The starting design was a 115-residue nanobody (VHH) set against a SufE family protein, where it covered a largely helical surface and a short loop. All structures were computed, and each change in binding described here reflects how a predictive model rated the variant's interface, not a measurement.

Target sequence: MTVEAPSSTIEEVIADLEEGFSLFDDWEDRYRYLMDMGRELPVLTPEEKVEANLVPGCQSRVWFVPTRDGDRLFFRINSDAAIVQGLMALVLRVFNGRTAEEIREADPNFLQRLGLGEHISLSRRNGVASVLARIQAAARG

Starting nanobody: QLQLVESGGGLVQAGGSMRLSCAASRNVDFIAMGWHRQAPGKQRELVAKIYRGEPSYADSVKGRFTISRDNTKNTVYLQMNSLKVEDTAVYYCAALLSSTYHAYWGQGTQVTVSS

Computed backbone of the complex, before any changes:
């Protein structure tokens, strides 16, 4: 699987996401927008959707498949819950194709900057935190 | 290079009408298109949007403004009726690209409502 390095910095991507969410003035439309982004994620293969790839500590199922190409890390992520799938789309927009250094330097609170942290359930926030922890762990190893 | 180009702004008397247009420079699929405005010294606010074909409006413009979209031209319109002095602002066209979710903004067009 070959993917290209991102052309924008993490901060530029977060700023673009902030602008995108600013086009909506209510949480129903922000949730629909989030779920729309999740529907566009590539579907993992049956060989990827296996127990070994499940992220522990998530109430819904989240499959996480990291790979490396040179000094850059790439992730394939799916969830069986639409909101969580949308949150994974945001995570991937920020982190996919980054170097380990870029991942380590990223703002860990970017979801709060998007105004999503207070409107997402505790269990879903904990699930996102588990995925972020695995991304950071992949950057160390 | 994708651009949004606004037209139709200008000076209008209170109680009058004005139609804003915004055209995309390429024929692409936008999941949302809409209008924001920013009056001097105020924060930019959403005026109207079409998202997945459904229009919605800020409370301050409901019943006076109508948003519509011509997907064959990648153009969105804002019909503004019964204009008030407080509608005076720079109006910005905004759109979200379906494939990338990237936000695009126009340069803005001034609408001035005189009493």

Residues are numbered sequentially along each chain, not by an antibody scheme. The binder's CDR2 placed Lys49 against target Asp25 and Asp29, and Tyr51 among target Phe24, Arg32 and Tyr33. Its CDR3 brought Leu96 to a nonpolar patch around target Gly20, and Tyr101 alongside target Met37 and Glu40. CDR1 reached target Asp36, while the binder's framework residues His36, Leu46 and Trp105 lined the target's stretch from Glu19 to Asp25.

## Trial 1: p.Leu96Arg

Binder Leu96, which rested against target Gly20, Leu23, Phe24 and Tyr33, was replaced by arginine. The replacement was predicted to be damaging, and the starting design remained the current lead. The variant could not be placed reliably on the target, so its contacts were unknown. A long, charged side chain probably suited this nonpolar patch poorly.

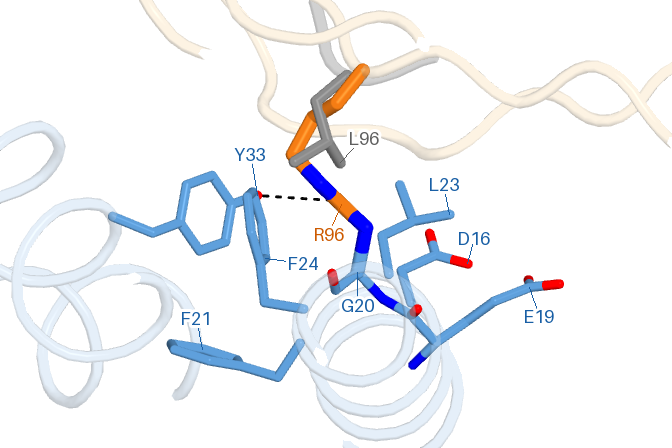
The p.Leu96Arg site, with the old side chain in gray, the new one in orange and target residues, including Gly20, Leu23, Phe24 and Tyr33, in blue. Each close-up shows one of several predicted models, with close polar atoms joined by dashes; the text follows the consensus of the predictions, so the two can differ.

## Trial 2: p.Ile31Leu

In CDR1, Ile31 lay against target Asp36. Its exchange for leucine was predicted to be tolerated, with no real gain, and was not kept. Leu31 only grazed the aspartate, and binder Tyr51 lost its packing against target Tyr33. Neither isomer can pair with a carboxylate, which may explain their similar showing.

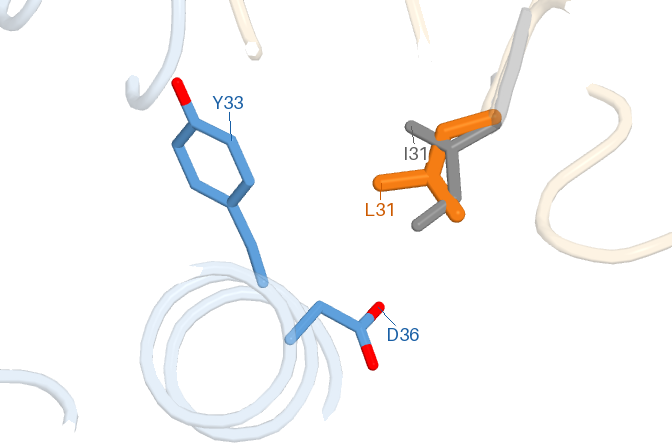
The p.Ile31Leu replacement beside target Tyr33 and Asp36.

## Trial 3: p.Leu96Phe

Phenylalanine took the place of binder Leu96 among target Gly20, Leu23, Phe24 and Tyr33. This was predicted to be damaging, and leucine stayed. Again no dependable binding arrangement emerged. Hydrophobic character alone seemed insufficient, perhaps because the rigid ring needed more room than the site offered.

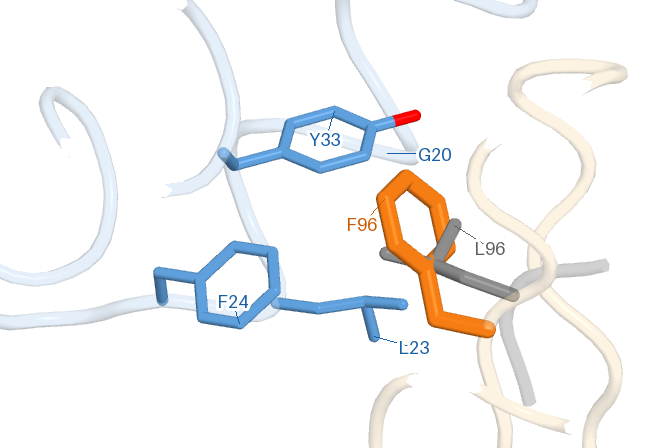
The p.Leu96Phe site with target Gly20, Leu23, Phe24 and Tyr33.

## Trial 4: p.Glu54Asp

Glu54 in CDR2, which formed a salt bridge with target Arg32, was shortened to aspartate. The predicted effect was neutral, so the current lead stood. Asp54 made the same bridge, suggesting that this pairing could accommodate either length of acidic side chain.

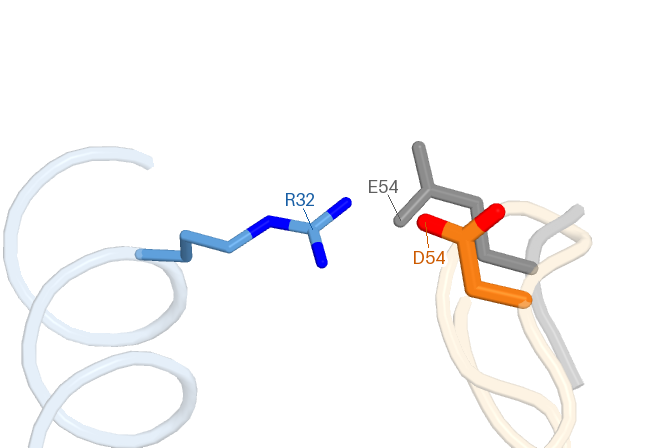
The p.Glu54Asp replacement opposite target Arg32.

## Trial 5: p.His102Gln

His102 in CDR3 leaned on target Asp16 and hydrogen-bonded to it. Glutamine in its place was predicted to be tolerated, but brought no advantage and was not adopted. Gln102 scarcely reached Asp16. Binder Tyr51 also lost a hydrogen bond to the backbone of target Arg32, and binder Arg52 its packing against target Asp36. These contacts apparently counted for little in this setting.

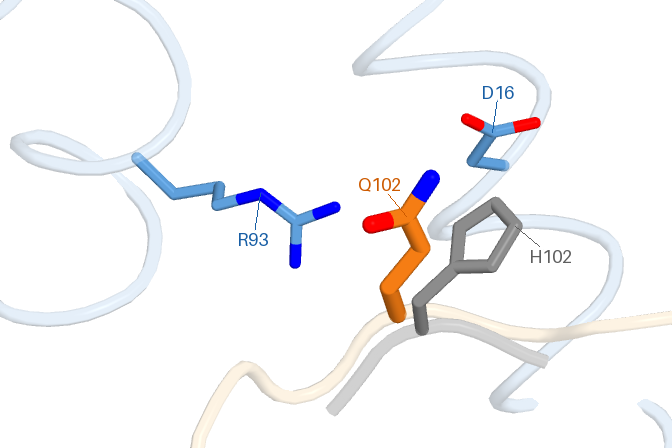
The p.His102Gln site with target Asp16 and Arg93.

## Trial 6: p.Leu96Val

Binder Leu96, in contact with target Gly20, Leu23, Phe24 and Tyr33, was changed to valine. The replacement was predicted to be strongly advantageous, and the variant became the current lead.

Val96 retained only Gly20 and Tyr33 as partners, but binder Ala32, His36 and Leu46 gained packing against target Phe24, Ser22 and Leu23, respectively. Some contacts disappeared, including that of binder Trp105 with target Leu23 and a hydrogen bond from the backbone of binder Tyr101 to target Tyr33. The smaller residue probably let the surrounding surface settle against the target, a reading consistent with the poor results for arginine and phenylalanine.

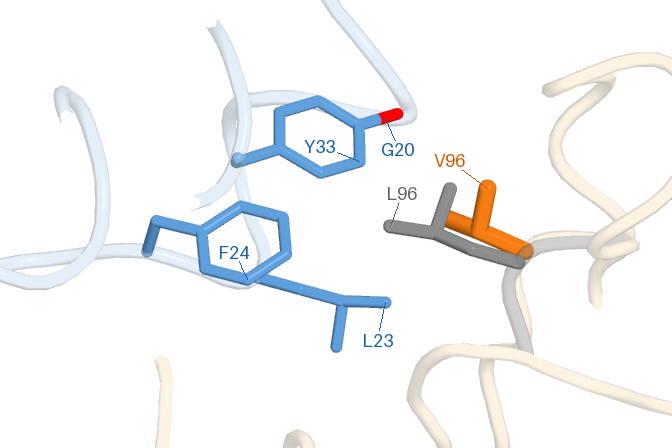
The p.Leu96Val replacement among target Gly20, Leu23, Phe24 and Tyr33.

## Trial 7: p.Tyr51Val

Binder Tyr51 lay against target Phe24, Asp29, Arg32 and Tyr33, with hydrogen bonds to Asp36 and the backbone of Arg32 and Tyr33. Replacing it with valine was predicted to be damaging, so tyrosine was retained.

Val51 merely brushed target Leu23 and Asp29, and the nanobody shifted. Binder His36 left target Ser22 for Glu19, while binder Arg52 gained a salt bridge to target Asp29. The large ring had probably helped to fix the binder's orientation.

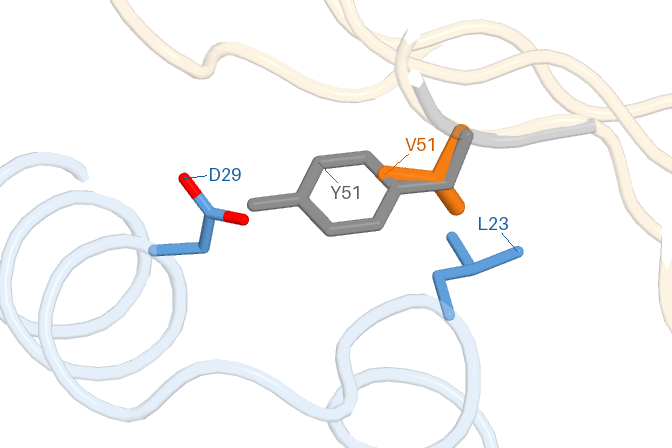
The p.Tyr51Val site near target Leu23 and Asp29, with the previous binder superposed on the new pose.

## Trial 8: p.His102Ser

Serine replaced binder His102, the packing and hydrogen-bonding partner of target Asp16. The change was predicted to be neutral and was not carried forward. Ser102 made only glancing contact with target Asp16 and Arg93. As with glutamine, the histidine's hydrogen bond appeared dispensable.

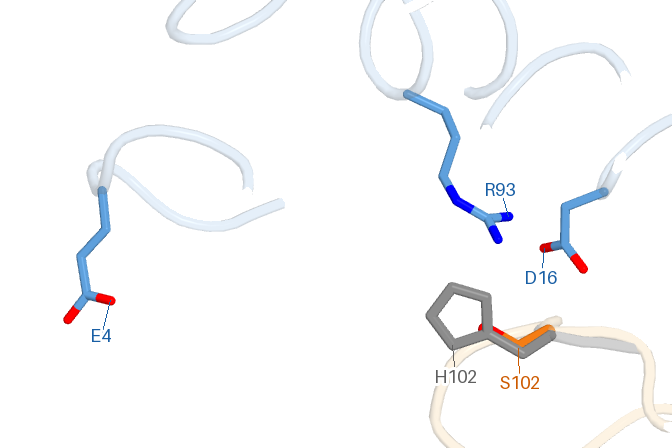
The p.His102Ser site with target Glu4, Asp16 and Arg93.

## Trial 9: p.Ile31Lys

Binder Ile31, still resting on target Asp36, was exchanged for lysine. This was predicted to be advantageous, and Lys31 joined Val96 in the current lead.

Lys31 formed a salt bridge with Asp36 and lay along target Tyr33. Binder Tyr101 also gained a hydrogen bond to target Glu40 and packing against target Arg93. Lysine probably suited the site because it offered both a hydrocarbon stem for the aromatic ring and a positive charge for the acid, a charge that isoleucine and leucine lacked.

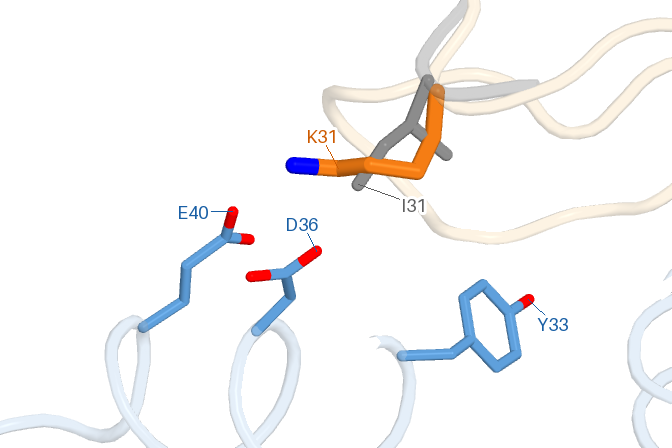
The p.Ile31Lys replacement beside target Tyr33, Asp36 and Glu40.

## Trial 10: p.Tyr51Phe

This replacement removed the hydroxyl from binder Tyr51, which hydrogen-bonded to target Asp36 and the backbone of Arg32 and Tyr33. It was predicted to be tolerated without benefit, leaving the current lead unchanged. Phe51 lost those bonds but kept the packing against target Phe24, Asp29, Arg32 and Tyr33. Taken with the valine result, this suggested that the ring mattered more than its hydroxyl.

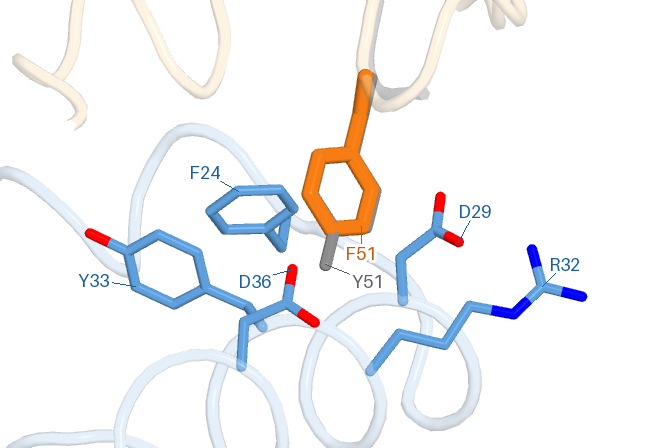
The p.Tyr51Phe site with target Phe24, Asp29, Arg32, Tyr33 and Asp36.

## Trial 11: p.His102Arg

Arginine was substituted for binder His102, which was hydrogen-bonded to target Asp16. The replacement was predicted to be severely damaging and was dropped.

Arg102 touched Asp16 without forming a salt bridge. Binder Val96 lost contact with target Gly20, although binder Lys49 gained a bridge to target Asp26. Since glutamine and serine had been tolerated, the lost hydrogen bond was an unlikely cause. Arginine's length or charge may instead have disturbed the seating of CDR3.

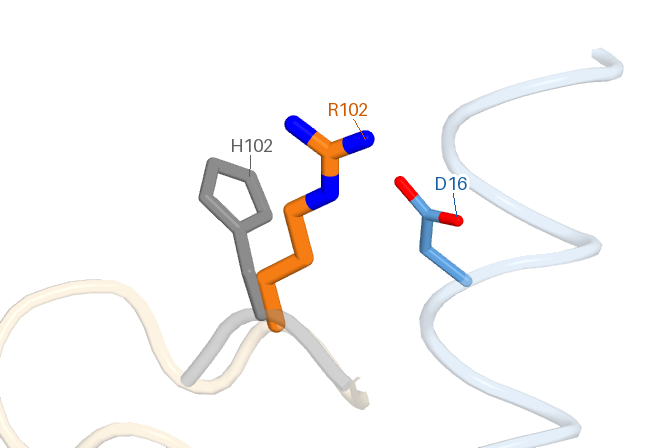
The p.His102Arg replacement next to target Asp16.

## Trial 12: p.Ala32Val

Ala32 in CDR1, which touched target Phe24, was enlarged to valine. The change was predicted to be advantageous and entered the current lead alongside Lys31 and Val96. Val32 reached both target Leu23 and Phe24, while binder Lys49 gave up contact with Leu23 and gained a salt bridge to target Asp26. The added methyl groups probably filled spare room beside the nonpolar patch.

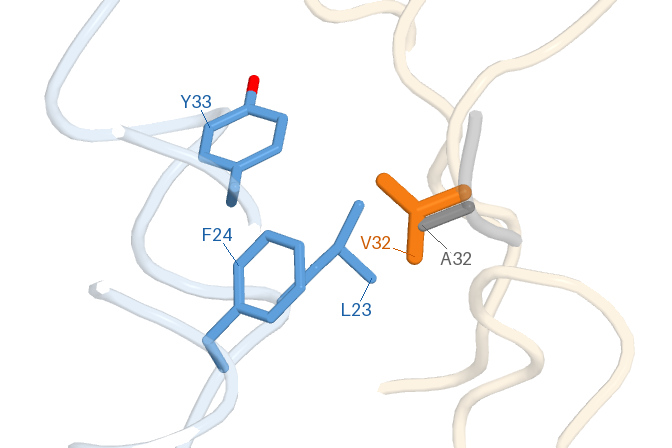
The p.Ala32Val site with target Leu23, Phe24 and Tyr33.

## Trial 13: p.Tyr101Lys

Binder Tyr101 nestled among target Tyr33, Met37, Glu40 and Arg93 and hydrogen-bonded to Glu40. Its replacement by lysine was predicted to be highly damaging, and the current lead stood. Lys101 still touched Tyr33 and Met37 and made a salt bridge with Glu40, but no longer lay against Glu40 or Arg93. An ion pair apparently could not stand in for a broad ring bearing a well-placed hydroxyl.

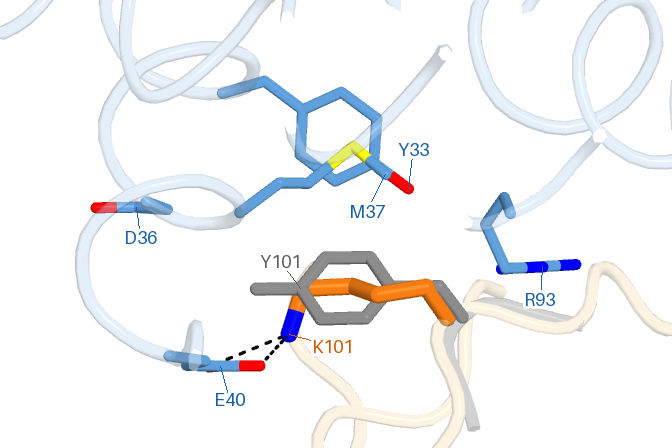
The p.Tyr101Lys replacement among target Tyr33, Asp36, Met37, Glu40 and Arg93.

## Trial 14: p.Val96Ile

Binder Val96, seated on target Gly20 and Tyr33, was lengthened by one carbon to isoleucine. This was predicted to be severely damaging, so valine stayed. Ile96 additionally reached target Leu23 and Phe24, as leucine had, but packing was lost between binder Lys31 and target Tyr33 and between binder His36 and target Ser22. The extra bulk probably propped the surfaces apart, gaining local contacts at its neighbours' expense.

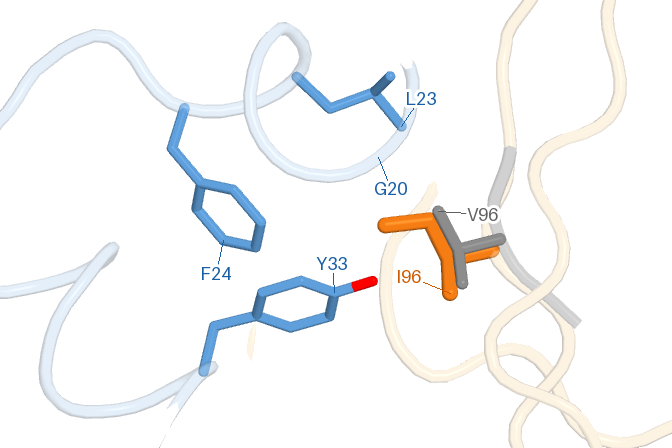
The p.Val96Ile site with target Gly20, Leu23, Phe24 and Tyr33.

## Trial 15: p.Tyr101Phe

Phenylalanine replaced binder Tyr101, which hydrogen-bonded to target Glu40 and also touched Tyr33, Met37 and Arg93. The change was predicted to be strongly damaging and was not kept.

Phe101 lay against target Tyr33, Asp36, Met37 and Glu40, without the hydrogen bond or the Arg93 contact. Salt bridges that the current lead made from Lys31 to target Glu40 and from Lys49 to target Asp26 also vanished. Unlike the hydroxyl of binder Tyr51, this one seemed essential, perhaps because it helped to align the surrounding polar groups.

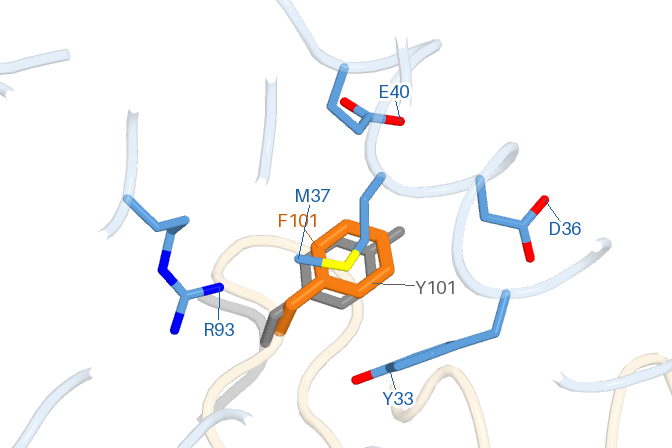
The p.Tyr101Phe replacement among target Tyr33, Asp36, Met37, Glu40 and Arg93.

## The resulting design and the target's preferences

The best design overall was p.Ile31Lys + p.Ala32Val + p.Leu96Val. Its complex was modelled with confidence, and its predicted binding was far better than that of the starting design.

Final nanobody: QLQLVESGGGLVQAGGSMRLSCAASRNVDFKVMGWHRQAPGKQRELVAKIYRGEPSYADSVKGRFTISRDNTKNTVYLQMNSLKVEDTAVYYCAAVLSSTYHAYWGQGTQVTVSS

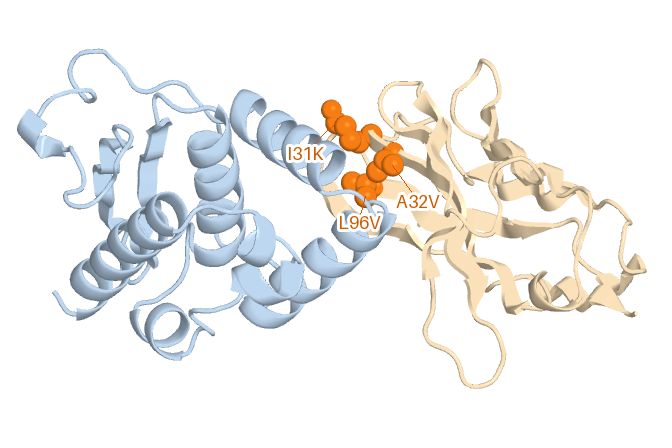
The final complex, with the target in pale blue, the binder in pale orange and the side chains changed by p.Ile31Lys + p.Ala32Val + p.Leu96Val as orange spheres.

The predictions favored a closely sized nonpolar fit over target Gly20, Leu23, Phe24 and Tyr33, supplied by valines at binder positions 32 and 96. Around it, they favored lysine at binder position 31, facing target Asp36 and Glu40, an aromatic ring at position 51, and tyrosine in particular at position 101. Binder Lys49 and the framework contacts completed the modelled interface but were not varied.

Binder position 54 accepted either acid, and position 102 accepted histidine, glutamine or serine. The predictions weighed against side chains larger than valine at 96, loss of the ring at 51, arginine at 102, and lysine or phenylalanine at 101. A nearby acid on the target was therefore not enough to make a positive charge favorable, and added bulk appeared to help only where there was room for it.